# Minibinder changes against DNA protection during starvation protein

The target was DNA protection during starvation protein from Tannerella.

Target sequence: MNAKKKTGKEVNSAVQSMINGLNDVLANRQVYYANLRGLHWDIAGDKFFELHELYEEYYNEEAAAIDQVAERIAMLGGHPENRFSEYLKQSDIKETHHVSDWEKGVNQVLDSMKTLREKYRNLVKLATEADDYGTVALASKHLAAIEARLWKLTAYMA

Starting binder sequence: DLEDLIEELTELAKELFMLPLTKEEEKEFNETEEDGVENTKNEEEFKAFVEKIRELLEKFKEARKQ

Backbone model:
Amino acid sequence: MNAKKKTGKEVNSAVQSMINGLNDVLANRQVYYANLRGLHWDIAGDKFFELHELYEEYYNEEAAAIDQVAERIAMLGGHPENRFSEYLKQSDIKETHHVSDWEKGVNQVLDSMKTLREKYRNLVKLATEADDYGTVALASKHLAAIEARLWKLTAYMA
Amino acid sequence: DLEDLIEELTELAKELFMLPLTKEEEKEFNETEEDGVENTKNEEEFKAFVEKIRELLEKFKEARKQ
């Protein structure tokens, strides 16, 4: 079967797949953001001062990243999801509850970062296939931040 | 090729996130990234964007040699 010229339906599908990928990241980051705030509130013990501050820094960074993802969805003509119930349904990152132990908390952050890393790798692929270099730039920046954090937290747990 | 450029951009950005940037340097990095997101329309412009990020990293690393 010889290749056909791409139709407008095929182009719209590629853009829609990318918007779906961005909304998937949005949902996961929103659940993770809430989990980080819980960790900040509940951290106890001999690592309190450093992790209390670190978790706050992390969730403030999450707020900025969430805004960038949502605004990119809008720039692409999509509609960023704003309903918490829909975030919970979509997200692979699940809610956590009352985690005071530092090692358990840091491991939860690591697991969330690994989940987001794979989603951003997929998003880079989708954006590249759609020839959307702006989304490639955004996704690459977020992926780099995630990988830097994975490195730092892995070293912290060593 | 394009895959190599994307990989390089990710590694450059990762190095930038590991440096202890001043507020002024952080602003410059963020503005450069924002410009790239909004204005990169083709592969040639994307290559130019990656080169800008490389230059930022070199500039900030040089500042720390003092």
């Amino acid at each position: 079967m010889n290749a056909k010229k791409k139709t407008g339906k095929e182009v719209n599908s590629a853009v829609q797949s990318m918007i779906n990928g961005l909304n998937d990241v949005l949902a996961n980051r929103q659940v993770y953001y809430a989990n980080l705030r819980g960790l900040h509130w509940d951290i106890a013990g001999d690592k309190f001062f450093e992790l209390h501050e670190l978790y706050e820094e992390y969730y403030n960074e999450e707020a900025a990243a969430i805004d960038q993802v949502a605004e990119r969805i809008a720039m692409l003509g999509g509609h960023p999801e704003n309903r918490f119930s829909e975030y919970l349904k979509q997200s692979d990152i699940k809610e956590t509850h009352h985690v005071s132990d530092w090692e358990k908390g840091v491991n939860q952050v690591l697991d969330s970062m690994k989940t987001l890393r794979e989603k951003y790798r997929n998003l880079v692929k989708l954006a590249t296939e759609a020839d959307d270099y702006g989304t490639v730039a955004l996704a690459s920046k977020h992926l780099a931040a995630i990988e830097a954090r994975l490195w730092k937290l892995t070293a912290y747990m060593a | 090729d394009l895959e190599d450029l994307i990989e390089e951009l990710t590694e450059l950005a990762k190095e930038l996130f590991m440096l202890p940037l001043t507020k002024e340097e952080e602003k410059e990095f963020n503005e450069t990234e924002e410009d790239g997101v909004e204005n990169t329309k083709n592969e040639e412009e994307f290559k130019a964007f990656v080169e800008k990020i490389r230059e930022l990293l070199e500039k900030f690393k040089e500042a720390r040699k003092q």

All structures were computed, and every outcome was a prediction drawn from a modeled interface, not a measurement.

## Round 1: L to I at position 2, I to F at position 6

These two changes in binder helix 1 scored below the parent, here the starting design. Binder I2 kept the contact with target Y133 and added T128. The larger F6 held target V124 and V136 but exchanged T128 for S140 and L143. Binder T10 gained hydrogen bonds to target S140, while binder K14 lost target A148. The contacts, mostly gains, did not explain the decline, and the parent was kept.

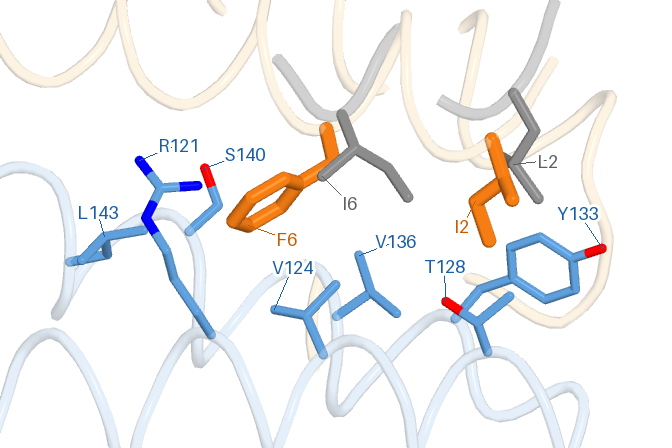
I to F at position 6 and L to I at position 2 (old side chains gray, new orange) are shown with target T128, Y133, V136 and L143 (blue). In every panel, a dashed line is a polar contact in that particular model; some don't hold up in repeat predictions, and the text doesn't count them.

## Round 2: K to I at position 14, N to T at position 42, E to P at position 43

The calculation strongly disfavored this variant and could not place it reliably. In the parent, K14 on helix 1 formed a salt bridge with target E147, while loop residue N42 grazed target Y133 and binder E43 rested against it. Isoleucine removed a charge and proline restricted the backbone in helix 3, but no single cause was isolated. All three changes were dropped.

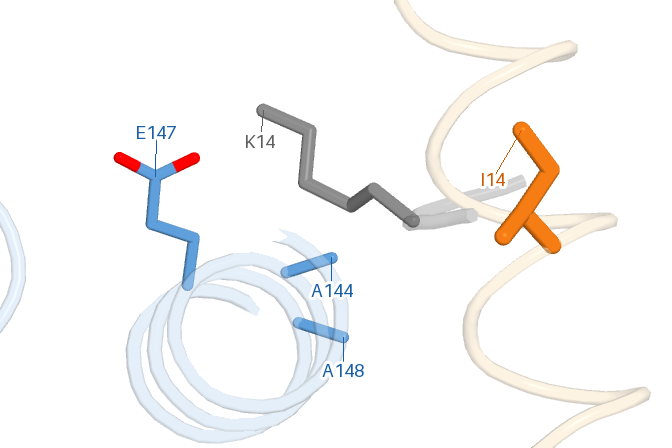
K to I at position 14 is superimposed on the parent's pose near target A144, E147 and A148.

## Round 3: M to L at position 18, K to N at position 41

This pair was predicted to be neutral. Binder M18, on helix 1, had contacted only target W151, whereas leucine also reached A148 and K152. Binder loop position 41 brushed target Y133 with either residue. The wider contact brought no net gain, so the parent stayed.

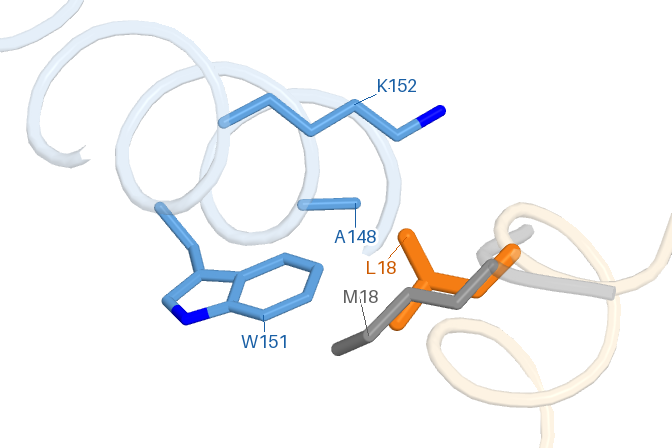
M to L at position 18 is shown with target A148, W151 and K152.

## Round 4: I to M at position 6, T to I at position 10, M to R at position 18

The result was a much poorer predicted binder and was discarded. Along binder helix 1, M6 kept target V124 and V136 but lost T128. Binder I10 met target S140 instead of L143 and A144, and binder R18 still lay against target W151. A poorer fit to this largely nonpolar stretch may have contributed, though the changes were not separated.

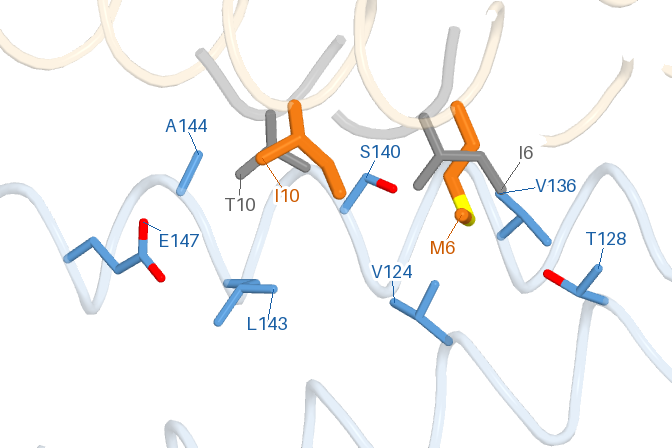
I to M at position 6 and T to I at position 10 appear beside target V124, V136, S140 and L143.

## Round 5: K to F at position 14, F to I at position 17

Together these changes were expected to hurt binding badly, and neither was kept. No dependable complex emerged. The parent's F17 had covered target K141, A144 and A145, one helical turn from the salt bridge made by binder K14. Small alanines leave room for a flat ring, which branched isoleucine may have replaced poorly.

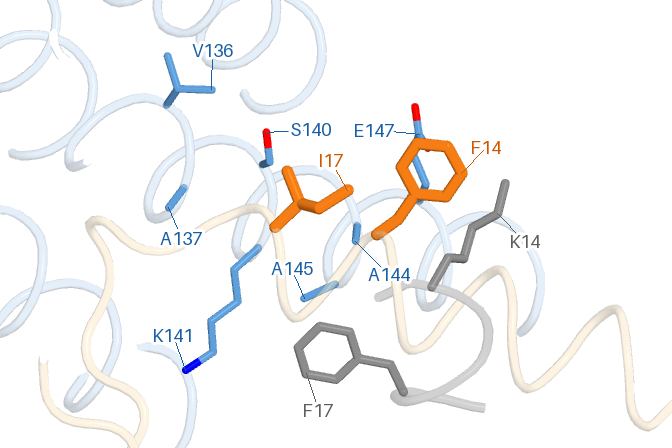
K to F at position 14 and F to I at position 17 are overlaid on the parent's pose by target K141, A144, A145 and E147.

## Round 6: E to M at position 43, F to V at position 46

This helix 3 variant scored far below the parent and was rejected. Its placement was uncertain. Binder E43 and F46 had both contacted target Y133, with the phenylalanine also reaching target V136. Valine may have been too short to span that patch, although methionine's role was unresolved.

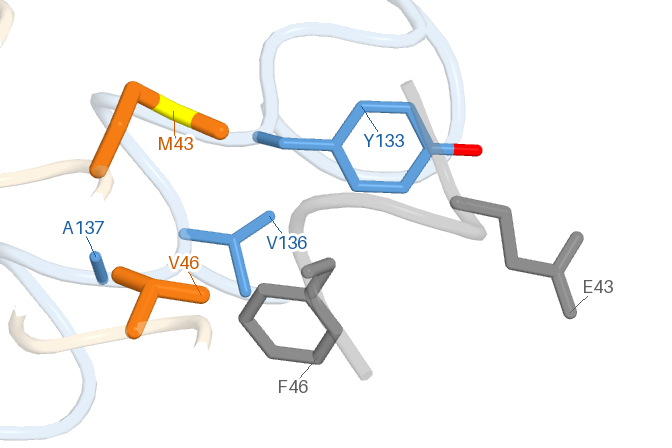
F to V at position 46 and E to M at position 43 are mapped onto the parent's pose with target Y133, V136 and A137.

## Round 7: E to D at position 11, K to F at position 14

The combination was predicted to be strongly deleterious and was not adopted. Binder E11 had sat near the like-charged target E147, which paired with binder K14. Aspartate preserved the negative charge while phenylalanine removed the positive one and added bulk. Repulsion or crowding was plausible, but there was no reliable model in which to check either.

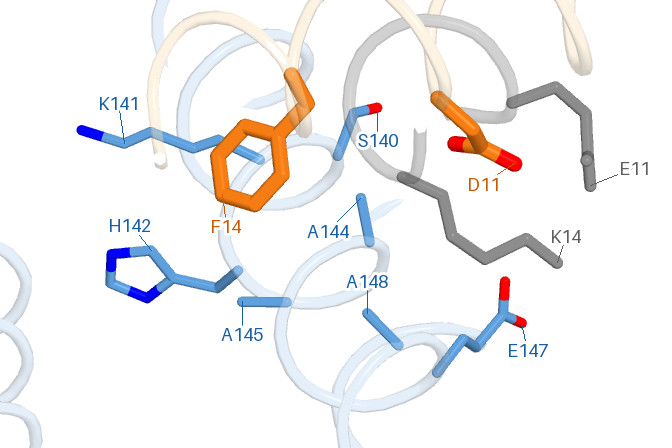
K to F at position 14 and E to D at position 11 are placed on the parent's pose near target A144, E147 and A148.

## Round 8: I to L at position 6, N to F at position 42

This pair was heavily disfavored by the calculation, leaving the parent in place. Binder I6 had fitted against target V124, T128 and V136, whereas binder N42 was peripheral. The variant's binding mode was unresolved, so either leucine's different branching or the bulky ring in the loop could have been responsible.

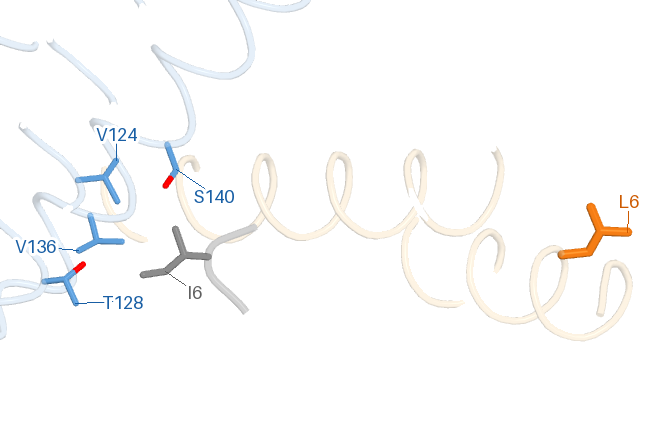
I to L at position 6 is superimposed on the parent's pose among target V124, T128, V136 and S140.

## Round 9: M to L at position 18, N to D at position 30, N to T at position 42

The three changes were predicted to be beneficial and formed the new parent. On binder helix 2, N30 had only skimmed target K141, but negatively charged aspartate made a salt bridge with it. Binder L18 contacted target A148 as well as W151, and binder T42 remained marginal to target Y133. Since L18 had belonged to a neutral pair in round 3, the salt bridge was the likeliest contributor, though it was not tested alone.

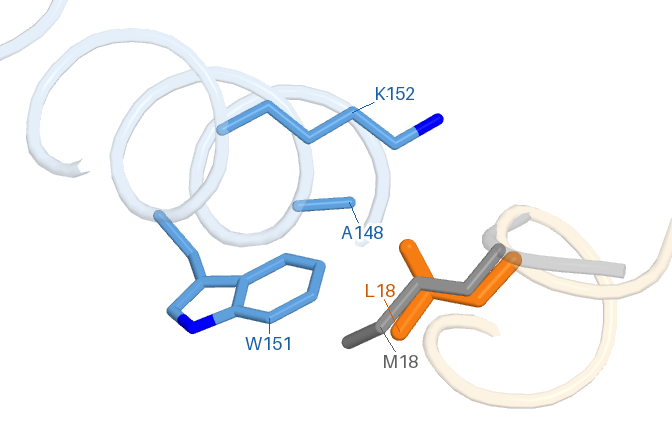
M to L at position 18 appears alongside target A148, W151 and K152.

## Round 10: F to Y at position 17, T to I at position 42

This variant scored far below the new parent and was set aside. It lacked a trustworthy placement. Tyrosine added a hydroxyl to the ring that had lain on target K141, A144 and A145, and burying that group without a partner may have been costly. An effect of isoleucine in the binder loop could not be excluded.

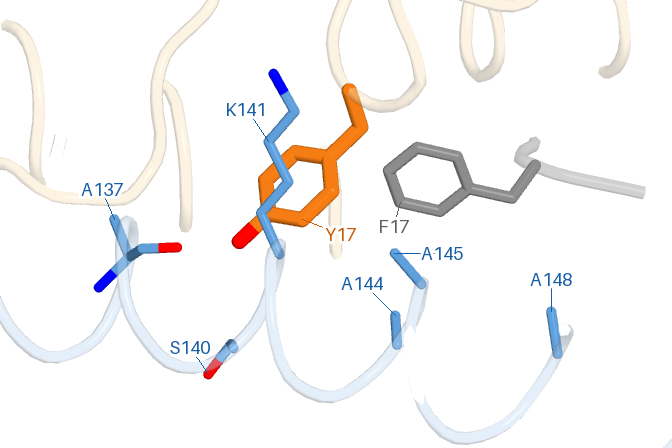
F to Y at position 17 is overlaid on the parent's pose beside target K141, A144 and A145.

## Round 11: F to W at position 17, F to Y at position 29, E to F at position 43

These aromatic replacements gave a far poorer predicted binder and were dropped. In the parent, F17 and helix 2 residue F29 both leaned on target K141, and binder E43 on target Y133. All three side chains grew, which suggested crowding, but the complex was too uncertain to locate any clash.

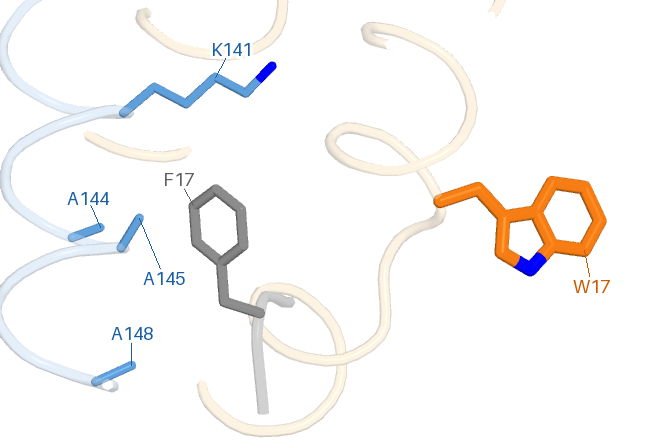
F to W at position 17 is drawn on the parent's pose with target K141, A144, A145 and A148.

## Round 12: I to Y at position 6, T to S at position 10, K to Y at position 14

The calculation sharply disfavored this set, and the parent was retained. Binder I6 had contacted target T128 and V136, binder T10 target L143 and A144, and binder K14 target A144, E147 and A148. Two large rings flanking a smaller serine may have spoiled the fit of helix 1, although new contacts could not be assigned.

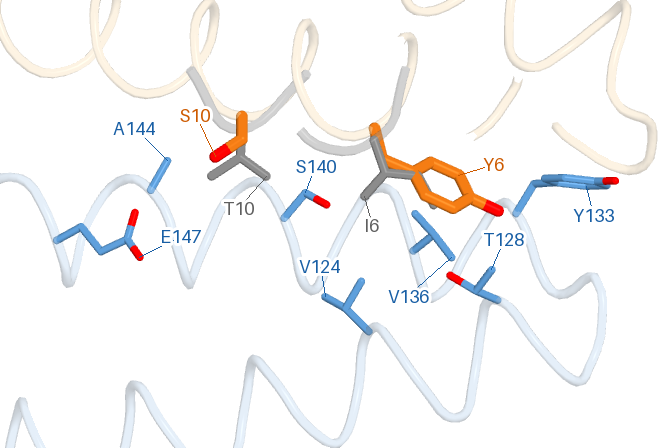
I to Y at position 6 and T to S at position 10 are shown near target T128, V136, S140 and A144.

## Round 13: K to G at position 14, L to E at position 18, T to I at position 42

This trio was expected to hurt binding severely and went no further. No credible bound arrangement was found. Glycine removed the side chain facing target E147 and tends to destabilize helices, while glutamate put a charge where leucine had met nonpolar target A148 and W151. Either could have mattered, as could the loop isoleucine shared with round 10.

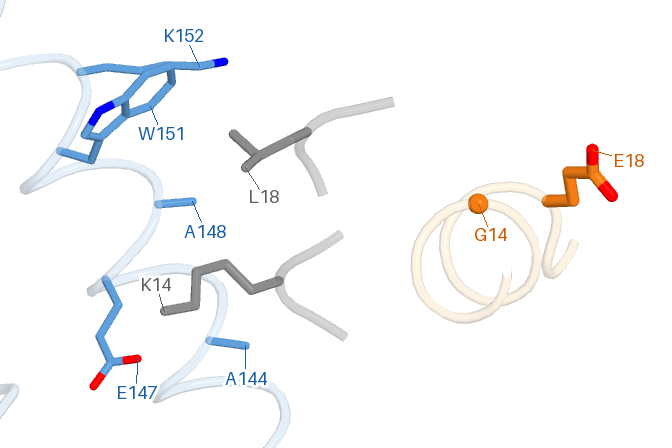
K to G at position 14 and L to E at position 18 are mapped onto the parent's pose by target E147, A148 and W151.

## Round 14: L to Y at position 2, K to Y at position 14, F to E at position 29

Predicted to be highly deleterious, these changes were not carried forward. They altered the binder's partners for target Y133, E147 and K141, respectively. Glutamate might in principle have paired with that lysine, but it sacrificed a ring suited to the lysine's hydrocarbon stem. Without a reliable complex, the cause remained open.

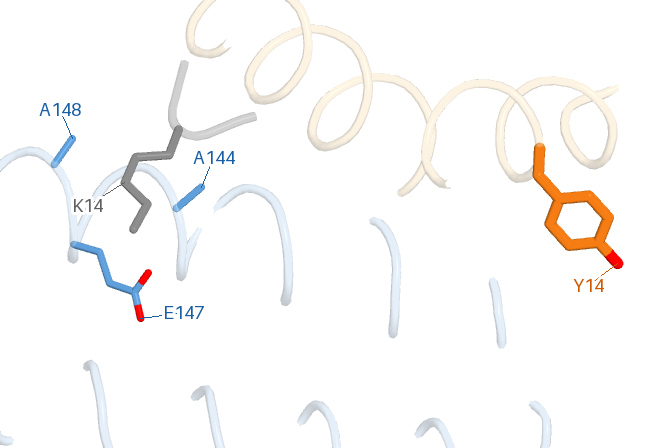
K to Y at position 14 is placed on the parent's pose near target A144, E147 and A148.

## Round 15: I to T at position 6, K to Y at position 41

The variant scored below the parent and was discarded. Smaller, more polar T6 in the binder kept target V136 but lost T128, and binder Y41 only grazed target D131 and Y133. The salt bridge from binder D30 to target K141 also disappeared. Both losses plausibly contributed.

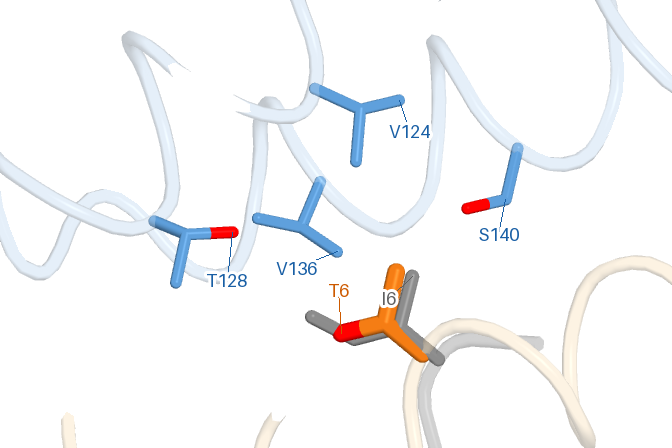
I to T at position 6 appears with target V124, T128, V136 and S140.

## Round 16: E to W at position 33, K to N at position 41

The calculation strongly favored this pair, and the variant became the parent. On binder helix 2, E33 had rested on target K141. Tryptophan kept that contact, added target A137 and hydrogen-bonded to its backbone, a combination suited to a broad ring carrying an NH donor. Binder N41 lightly touched target D131 and Y133, while neighboring binder T40 gained a backbone-to-backbone hydrogen bond with target G134. W33 was the more probable source of the gain, given the neutral pair containing N41 in round 3, but it was not isolated.

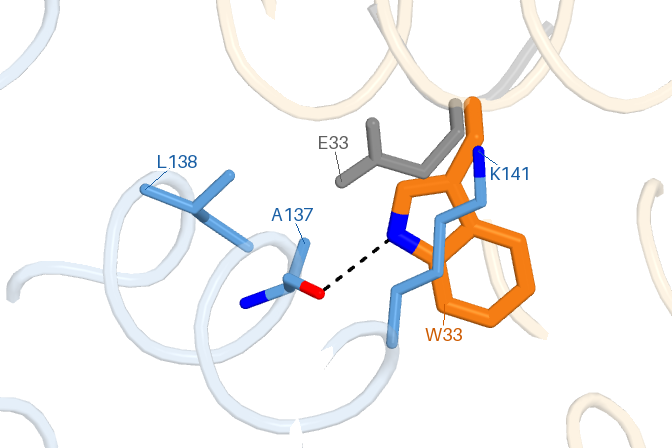
E to W at position 33 is shown against target A137, L138 and K141.

## Round 17: K to I at position 14, E to P at position 43

These changes were predicted to be neutral, so the parent was kept. Binder I14 still contacted target A144 and E147 without the salt bridge, and binder P43 maintained contact with target Y133. With T42 inherited, this binder carried all three changes that were so strongly disfavored in round 2. Interactions acquired since then may have made them tolerable.

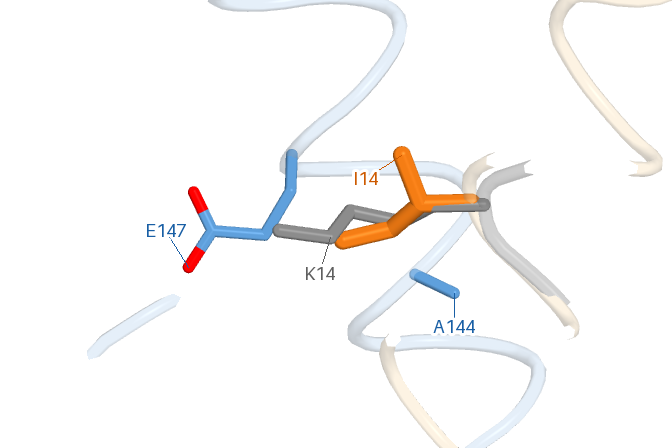
K to I at position 14 is shown beside target A144 and E147.

## Final design and what the predictions favored

The best design came from round 16 and scored far above the start. It carried M to L at position 18, N to D at position 30, E to W at position 33, K to N at position 41 and N to T at position 42.

Final binder sequence: DLEDLIEELTELAKELFLLPLTKEEEKEFDETWEDGVENTNTEEEFKAFVEKIRELLEKFKEARKQ

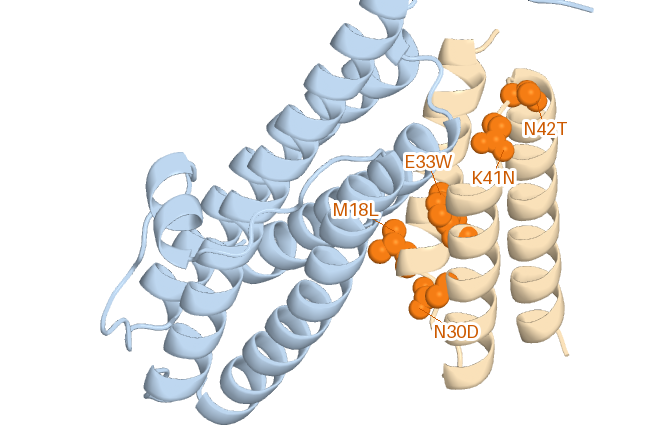
The final complex is shown with the target pale blue, the binder pale orange and side chains that differ from the start as orange spheres.

The predictions favored a largely nonpolar face on binder helix 1: isoleucine at position 6 against target T128 and V136, threonine at 10 against L143 and A144, phenylalanine at 17 over K141, A144 and A145, and leucine or methionine at 18 against W151. Binder L2, V37, F46 and F49 supplied further hydrophobic contacts across target Y133 to L138.

Both gains included a helix 2 change near target K141. The favored binder had an acid at position 30 to pair with that lysine, phenylalanine at 29 alongside it, and tryptophan at 33 reaching the backbone of target A137. The salt bridge from binder K14 to target E147 was dispensable in the final parent, although every earlier variant lacking that lysine scored far lower.

The calculation disfavored variants that reshaped binder positions 6, 10 or 17, charged 18, replaced F29, shortened F46, or put aromatics at 14 or bulky hydrophobic residues at 42. Because changes always came in groups, these cautions applied to combinations and did not establish the cost of any single residue.